Antibody Fv substitutions against a DUF1016 protein

The target is a DUF1016 N-terminal domain-containing protein from Micrococcales: MNELAVPANYPAVLADLRKRVRQARARTQRQVNAELVGLYWSIGTTILTQQNTAGWGAGVVEQLAMDLRATFPDMRGLSRRNLLYMRAFAAAWPEANMHEVVQQPVARNPLGPRHHPSRQARHPR

The starting Fv, numbered sequentially along each chain, is: VH: QVQLVESGAEVKKPGSSVKVSCKASGGTLEKYFVSWVRQAPGRGLEWMGRFWPMLDVANYAQNFPGRVTITADKSTSTVYMELRSLTSDDTAVYYCARSKLTPKGNVWGQGTMVTVSS VL: AIRMTQSPSTLSASVGDRVTITCRASQTIRKRLAWYQQKPGKAPKLLIYDASSLESGVPSRFSGSGSGTEFTLTISSLQPDDFATYYCQQYYNILYSTFGQGTRLEIK

Predicted starting complex, target first:
């Protein structure tokens, strides 16, 4: 931009846009992290249920870890040890607690998505 | 037995950032949650965020939107907390704590004083 | 967000007294509550977890009770070493935690 003169209001507009982009990315990451927690719980619940009802042994958990890693090679955290931790997590956080925990409200801060992109009417949290 | 050793005190200018480290001594941070909690002088405890080693991600308190980053270096058993866009309201002692699923048996660092002044 | 409110803010008592500190949650947290003691210049020390479970190494004069939204920390016979500030913490939501504002216990 050194080749172009900027309007007098440009620095203020840029500062506001930087703030809004940063806040929107933070909201998106919170949603992704909540979904990953939910998946972790779901895997743990499945293991717990199958061990209680279908007699899955320790060897089955190892096979599950191997198969999940083969299917999702880019995904971290699918070791046998972590699968057992997912089971412990699910045992500690029953489904009713999981609904309340995972459904953390979208932030009620001034970042609300109903504003026009070009207006300075809202503040994200 | 296990101790969490935090980096030394820092004096910072408004608008800058700070990165505090938390290293396990006599133990590990692997498979432990590591939380960051701060305390302004004469004030209460404020939870900032938590690192999830099994997912290799962190999540943060909503009152620090976009200002906090928590990362880990597993090779050195060290977790870091970076706080950006500092103001005088960020003057506080910053604690790390490691835990399993519940607070039972948690271990706290000694705290890192961060002073933000012009 | 789940808010945690402690009462009283400051409590004065004598050695040997039975003291009770309360913590109220803005919604049910079941039993996902911890109590901490903090002395000046020190990190918080866990006393009670899961509302009523005593942490290893904590004197038996400390006890916790409650579930849902109302919780208490009780010291059955106050000792000089118990002068400190006490905090409750909810960990019901696994994406965040909140602390009460603290109760400063003064020994007379």
């Amino acid at each position: 931009m050194n080749e172009l003169a900027v309007p007098a209001n440009y620095p203020a507009v840029l500062a506001d846009l930087r703030k809004r982009v940063r806040q929107a990315r933070a909201r998106t990451q919170r949603q992704v992290n909540a979904e990953l927690v939910g998946l972790y719980w779901s895997i743990g619940t499945t293991i717990l249920t199958q061990q209680n009802t279908a007699g899955w042994g320790a060897g089955v958990v190892e096979q599950l870890a191997m198969d999940l890693r083969a299917t999702f090679p880019d995904m971290r955290g699918l070791s046998r040890r972590n699968l057992l931790y997912m089971r412990a997590f699910a045992a500690a956080w029953p489904e009713a607690n999981m609904h309340e925990v995972v459904q953390q409200p979208v932030a009620r801060n001034p970042l609300g998505p109903r504003h026009h992109p070009s207006r300075q009417a809202r503040h994200p949290r | 037995q296990v101790q969490l050793v935090e980096s030394g005190a820092e004096v910072k200018k408004p608008g800058s950032s700070v990165k505090v480290s938390c290293k396990a001594s006599g133990g590990t941070l692997e498979k432990y949650f590591v939380s960051w909690v701060r305390q302004a002088p004469g004030r209460g405890l404020e939870w900032m965020g938590r690192f999830w080693p099994m997912l290799d991600v962190a999540n943060y308190a909503q009152n620090f939107p976009g200002r906090v980053t928590i990362t880990a270096d597993k090779s050195t058993s060290t977790v870091y907390m970076e706080l950006r866009s500092l103001t005088s309201d960020d003057t506080a002692v910053y604690y790390c704590a490691r835990s399993k699923l519940t607070p039972k048996g948690n271990v706290w660092g000694q705290g890192t004083m961060v002073t933000v002044s012009s | 967000a789940i808010r945690m409110t402690q009462s009283p803010s400051t409590l004065s008592a004598s050695v040997g007294d039975r003291v009770t500190i309360t913590c109220r949650a803005s919604q049910t947290i079941r039993k996902r509550l911890a109590w901490y003691q903090q002395k000046p210049g020190k990190a918080p020390k866990l006393l009670i977890y899961d509302a009523s479970s005593l942490e290893s190494g904590v004197p038996s004069r400390f006890s916790g009770s409650g579930s849902g939204t109302e919780f208490t920390l009780t010291i059955s016979s106050l000792q000089p070493d118990d002068f400190a500030t006490y905090y409750c913490q909810q960990y019901y939501n696994i994406l965040y935690s909140t602390f009460g504002q603290g109760t400063r216990l003064e020994i007379k």

All structures and outcomes here are computed predictions, and none has been tested experimentally.

VH Met54Phe, in CDR-H2, leaves predicted binding about unchanged and is not kept. The methionine lies against target Tyr40 and Tyr85. In a shifted pose, phenylalanine keeps Tyr85 and trades Tyr40 for packing and a backbone hydrogen bond with Asn82, apparently an even exchange.

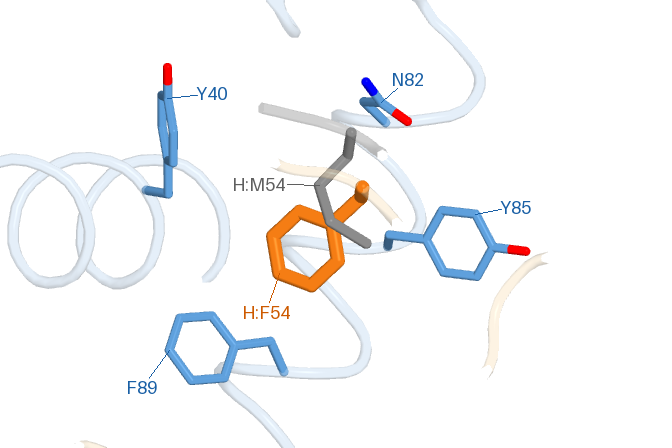
VH Met54Phe, with the old side chain gray, the new one orange, and target Tyr40, Asn82, Tyr85 and Phe89 blue. Dashes in these pictures mark polar contacts in a single prediction; the text goes by what most predictions agree on, which may be fewer bonds.

VH Trp52Tyr with VL Arg32Lys/Tyr92Pro/Leu95Gln comes out behind in the prediction, with no reliable placement. VH Trp52 and VL Leu95 both cover target Val37 in the incumbent, so more polar replacements may fit poorly, though no single substitution can be blamed.

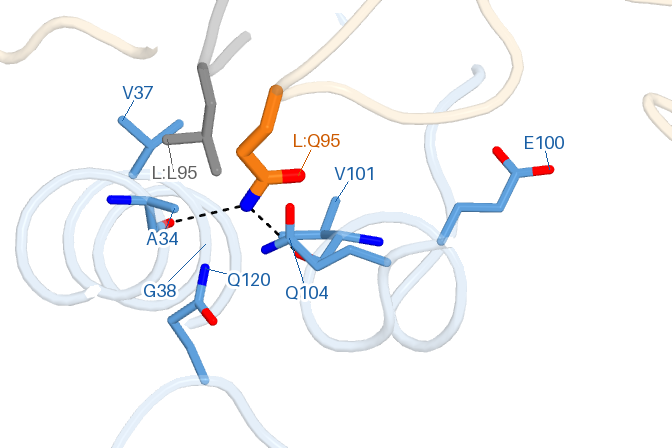
VL Leu95Gln with target Ala34, Val37 and Val101.

VH Trp52Ser alone is computed to be unfavorable. The tryptophan rests on target Val37 and Phe89, and without it the pose is uncertain. Serine is probably too small and polar to cover this hydrophobic patch.

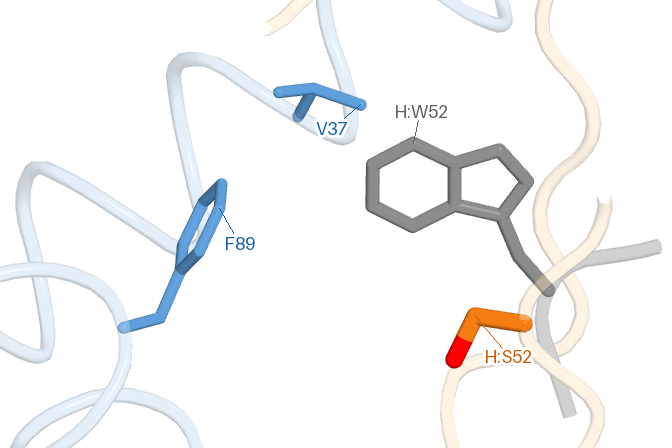
VH Trp52Ser with target Val37 and Phe89.

VL Tyr92Gly, in CDR-L3, comes out about level, so the starting design remains the incumbent. Packing on target Asn97 and Glu100 and a hydrogen bond to Glu100 give way to a faint contact with Trp93. The pose shifts, and a new salt bridge from VH Glu30 to target Arg81 may compensate.

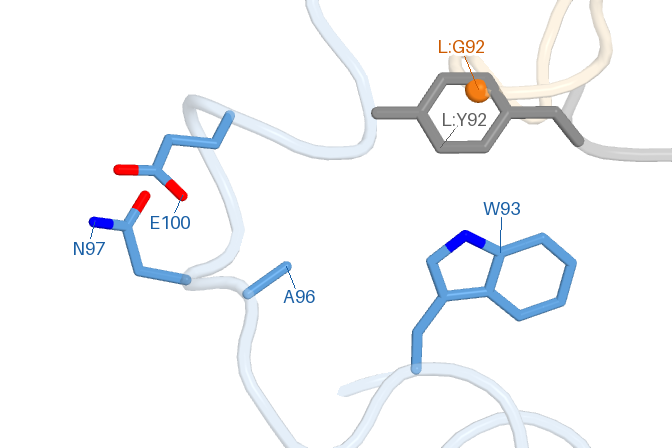
VL Tyr92Gly with target Trp93, Asn97 and Glu100.

VH Met54Glu with VL Arg30Tyr/Asn93Ser/Ser97Pro is a predicted loss and yields no dependable pose. The original VL residues have little or no target contact, so suspicion falls on the charge placed beside target Tyr40 and Tyr85, although proline could also distort CDR-L3.

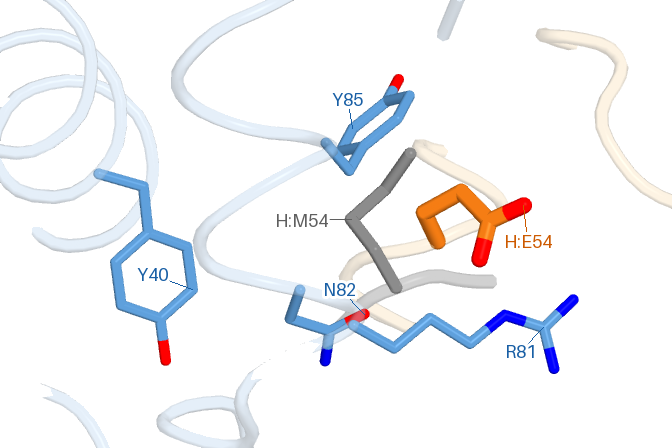
VH Met54Glu with target Tyr40, Arg81, Asn82 and Tyr85.

With VL Arg32His/Asn93His/Ile94Gly/Tyr96Phe, the modelled interaction gets weaker and the placement becomes uncertain. In the incumbent, VL Ile94 sits among target Val37, Phe89, Trp93 and Val101, and VL Arg32 hydrogen-bonds to the backbone of target Ala92. Glycine would leave that hydrophobic space empty, which is one plausible cause.

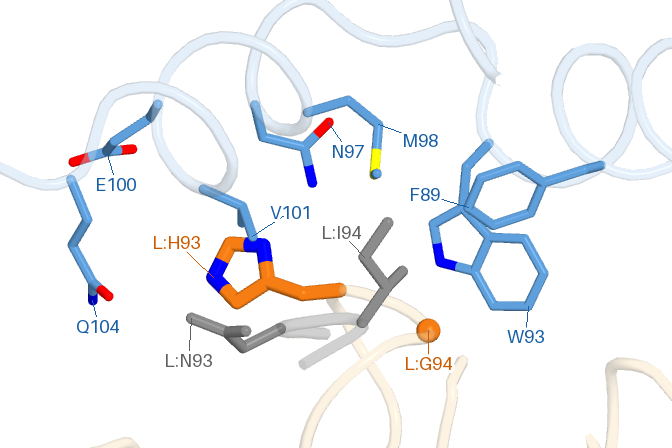
VL Asn93His/Ile94Gly with target Phe89, Trp93, Glu100 and Val101.

VH Leu101Met with VL Arg32Glu/Tyr91Pro/Ile94Asn reduces predicted binding. There is no trustworthy pose to explain why. The variant does alter both VH Leu101 and VL Ile94, nonpolar partners of target Phe89, while reversing a charge beside target Trp93.

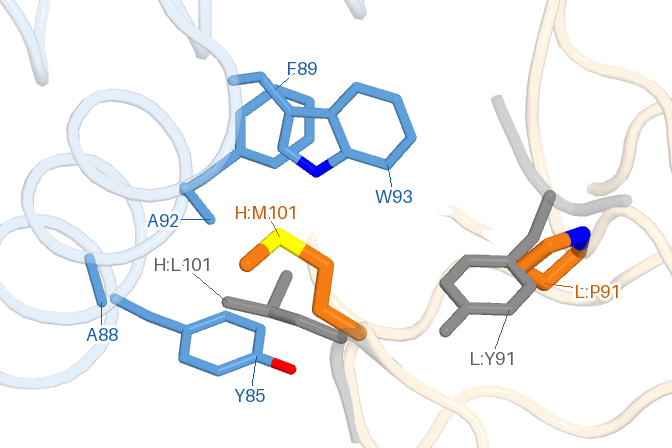
VH Leu101Met and VL Tyr91Pro, laid onto the earlier pose, with target Tyr85, Phe89 and Trp93.

VH Ser99Arg, in CDR-H3, gives a large predicted gain and becomes the incumbent. Serine makes no steady contact and arginine only grazes target Trp93, so the benefit seems indirect. The Fv shifts: VH Glu30 forms a salt bridge with target Arg81, and VH Met54 leaves target Tyr40 to meet Arg81 and make a backbone hydrogen bond with Asn82.

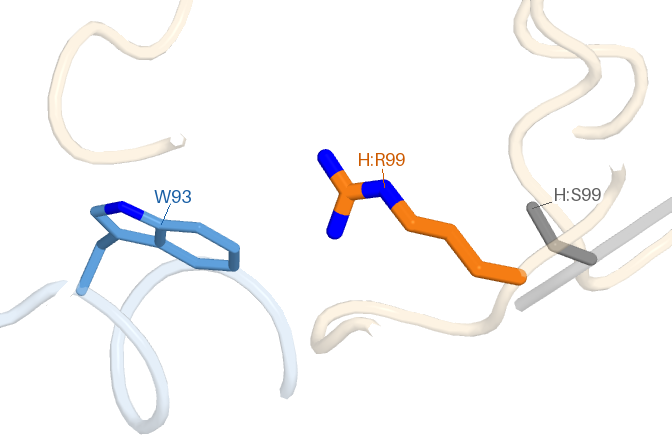
VH Ser99Arg with target Trp93.

VH Trp52Phe comes out far behind this new incumbent in the prediction. Tryptophan now spans target Tyr85 and Phe89, whereas the smaller ring reaches only Tyr85. The pose moves and VH Leu55 loses target Met86, suggesting that in this setting the larger ring helps seat CDR-H2.

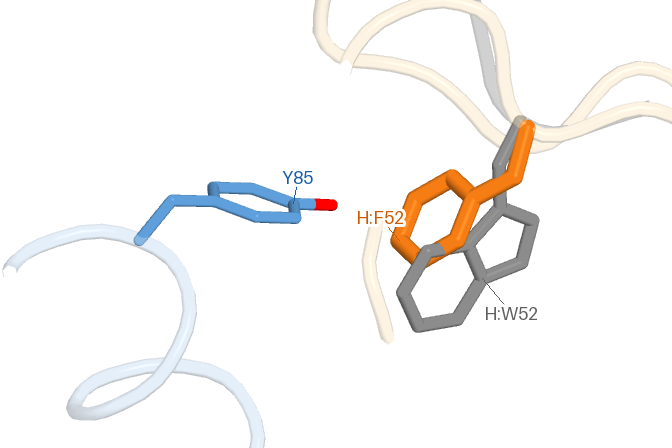
VH Trp52Phe with target Tyr85, the old binder laid onto the new pose.

VH Leu55Asn with VL Tyr91Arg/Tyr92Lys/Asn93Ile is computed to be strongly unfavorable. Leucine touches target Tyr40, Tyr85 and Met86, but asparagine retains only Tyr40, and VL position 91 loses its backbone hydrogen bond to target Trp93. A new salt bridge from VL Lys92 to target Glu100 apparently cannot make up the difference.

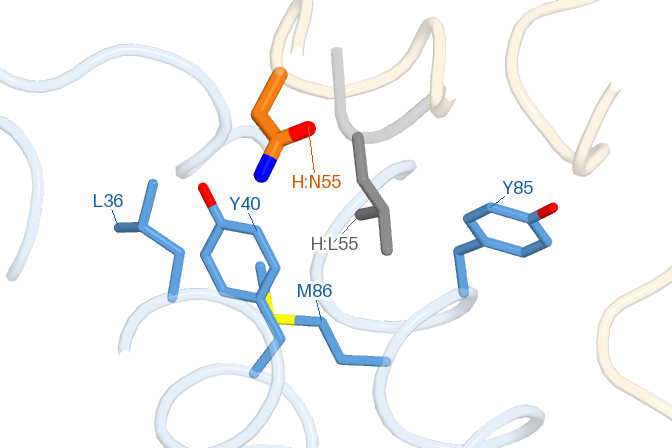
VH Leu55Asn with target Leu36, Tyr40, Tyr85 and Met86.

VH Met54Glu, now alone, sharply reduces predicted binding. Glutamate gains a salt bridge to target Arg81 and stays against Tyr85, but loses the packing and backbone hydrogen bond with Asn82 as the pose shifts. The ion pair may not repay the cost of partly burying a carboxylate.

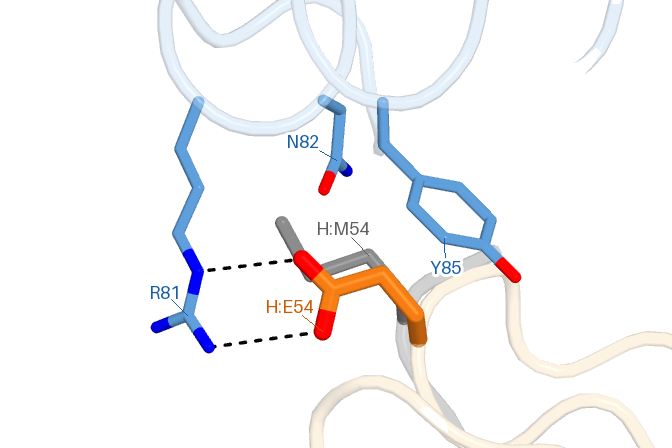
VH Met54Glu with target Arg81, Asn82 and Tyr85.

VH Asp56Tyr/Val57Ala with VL Tyr92Glu/Asn93Asp brings a large predicted loss and no credible pose. Alanine would shorten the reach of VH position 57 toward target Asn33 and Leu36, and the new VL acids might be repelled by target Glu95, which VL Tyr92 touches in the incumbent.

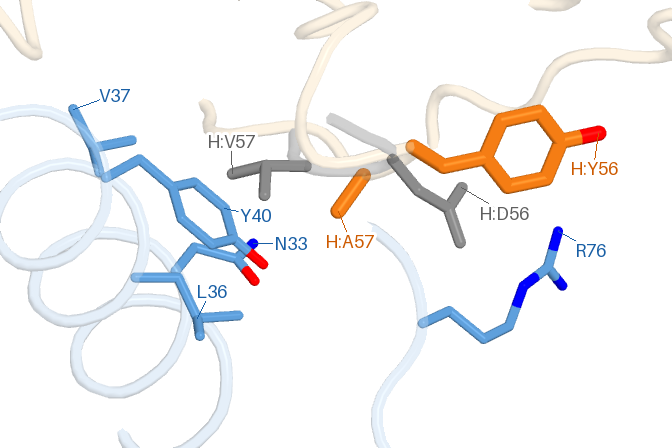
VH Asp56Tyr/Val57Ala, laid onto the earlier pose, with target Asn33, Leu36 and Arg76.

VH Glu30Asp/Phe33Ile/Trp52Phe/Met54Gln improves predicted binding and becomes the incumbent. VH Gln54 stays against target Tyr85 and hydrogen-bonds to Asn82 and the Arg81 backbone. Unlike glutamate, its side chain is neutral and can donate hydrogen bonds. VH Asp30 keeps the salt bridge, VH Ile33 newly reaches target Trp93, and VH Phe52 this time spans both Tyr85 and Phe89 of the target. The credit cannot be divided, but the effect of Trp52Phe appears to depend on its neighbors.

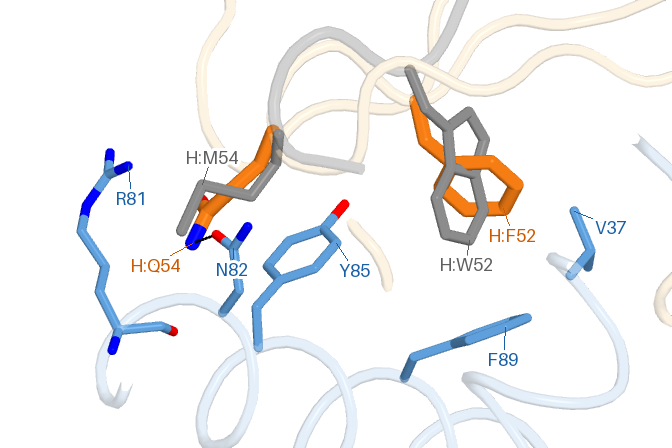
VH Trp52Phe/Met54Gln with target Arg81, Asn82, Tyr85 and Phe89.

With VH Leu55Phe/Leu101Ile and VL Arg30Val/Leu95Gln, the modelled interaction gets much weaker. VL position 30 loses its salt bridge to target Glu95, although VL Arg32 gains one, and both new VH side chains add contacts. Uncovering target Val37, which VL position 95 and VH Val57 both leave, may matter more.

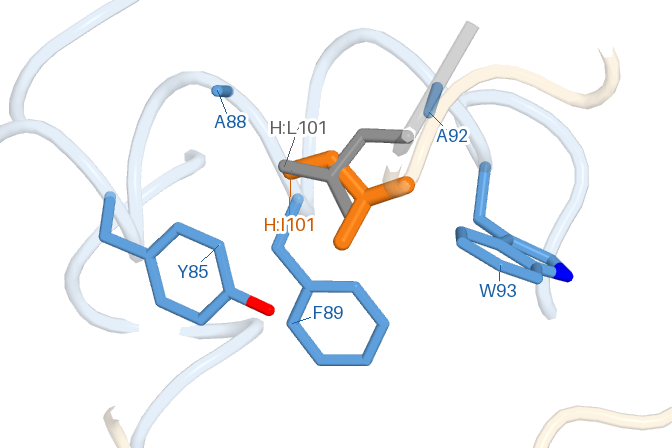
VH Leu101Ile with target Tyr85, Ala88, Phe89 and Trp93.

VH Phe52Ile/Leu55Phe/Leu101Glu with VL Arg30Pro is computed to be unfavorable. VH Leu101 covers target Tyr85, Ala88 and Phe89, while glutamate touches only Ala92, as might be expected of a charge facing a nonpolar surface. The VL salt bridge to target Glu95 and the hydrogen bond from VH Gln54 to target Asn82 also disappear.

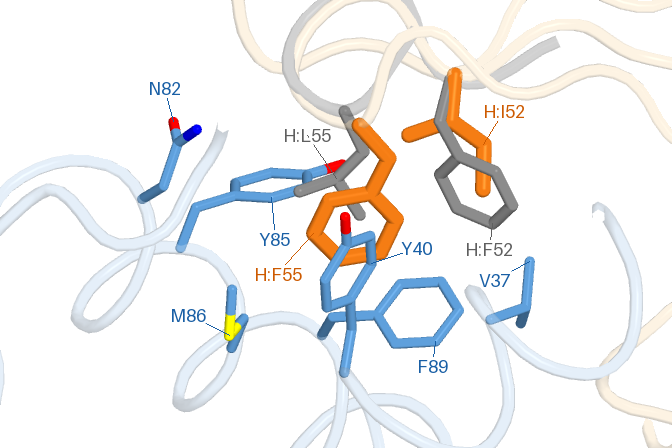
VH Phe52Ile/Leu55Phe with target Tyr40, Tyr85, Met86 and Phe89.

VH Lys31Gly/Pro53Tyr with VL Arg30Ser/Tyr91His comes out ahead in the prediction and becomes the incumbent. In CDR-H1, glycine makes a backbone hydrogen bond to target Tyr85, which lysine only brushes. This may outweigh the loss of the VL Arg30 salt bridge to target Glu95, though no substitution is isolated. VL His91 preserves the backbone hydrogen bond to target Trp93, and VH Tyr53 makes no lasting contact.

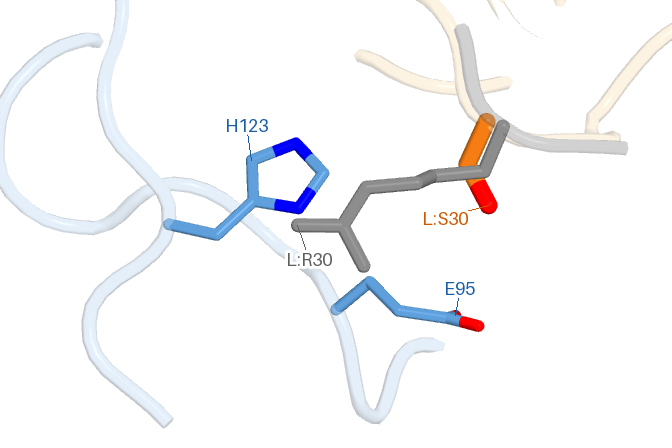
VL Arg30Ser with target Glu95 and His123.

VH Arg99His with VL Glu55Gln/His91Tyr/Asn93Ser is a predicted loss. VL Ser93 gains a hydrogen bond to target Glu100, but VH position 99 loses its light contact with Trp93. The pose shifts and both VH Gly31 and VH Leu101 let go of target Tyr85, which may account for the result.

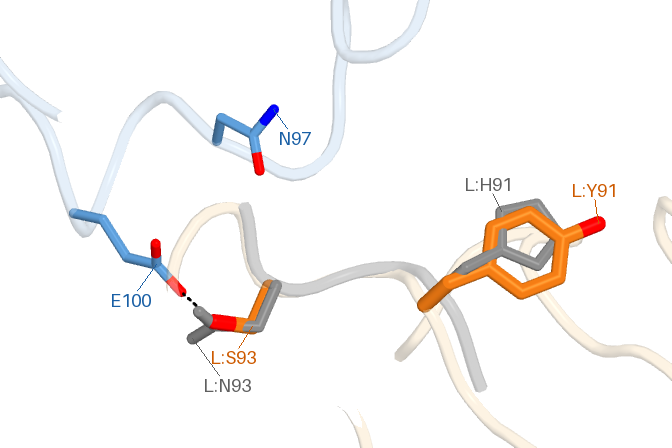
VL His91Tyr/Asn93Ser with target Asn97 and Glu100.

The best design carries VH Glu30Asp/Lys31Gly/Phe33Ile/Trp52Phe/Pro53Tyr/Met54Gln/Ser99Arg and VL Arg30Ser/Tyr91His. Its interface is modelled with confidence, and its predicted binding is greatly improved over the start.

Its sequence is: VH: QVQLVESGAEVKKPGSSVKVSCKASGGTLDGYIVSWVRQAPGRGLEWMGRFFYQLDVANYAQNFPGRVTITADKSTSTVYMELRSLTSDDTAVYYCARRKLTPKGNVWGQGTMVTVSS VL: AIRMTQSPSTLSASVGDRVTITCRASQTISKRLAWYQQKPGKAPKLLIYDASSLESGVPSRFSGSGSGTEFTLTISSLQPDDFATYYCQQHYNILYSTFGQGTRLEIK

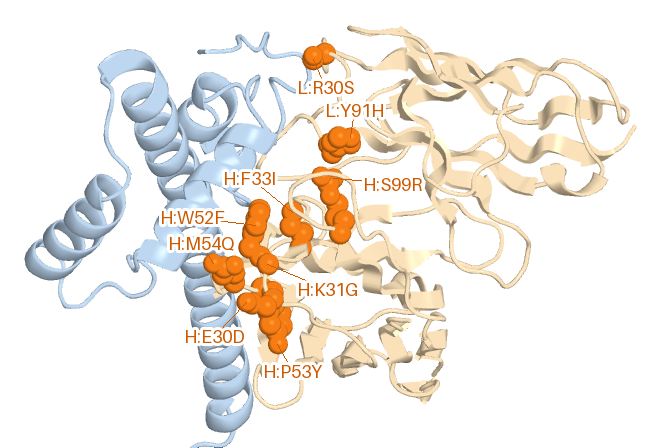
The final complex, with the target pale blue, the binder pale orange, and side chains that differ from the start as orange spheres.

The predictions favor a binder that covers the target's hydrophobic helical surface around Val37, Tyr40, Tyr85 and Phe89, along with neighboring Trp93. That coverage comes from an aromatic ring at VH 52 and aliphatic side chains at VH 55, 57 and 101 and VL 94 and 95. Around it, they favor an acid at VH 30 facing target Arg81, an uncharged residue such as glutamine at VH 54 beside target Asn82, and backbone hydrogen bonds from VH 31, VH 58 and VL 91 to target Tyr85, Asn33 and Trp93, respectively. Arginine at VH 99 is the only substitution with a predicted gain on its own, despite making little direct contact.

The clearest things to avoid are serine at VH 52 and glutamate at VH 54, and phenylalanine at VH 52 is favored only alongside other substitutions. The combined variants also argue, less directly, against shrinking the aliphatic positions or making them polar, even when a salt bridge is gained elsewhere.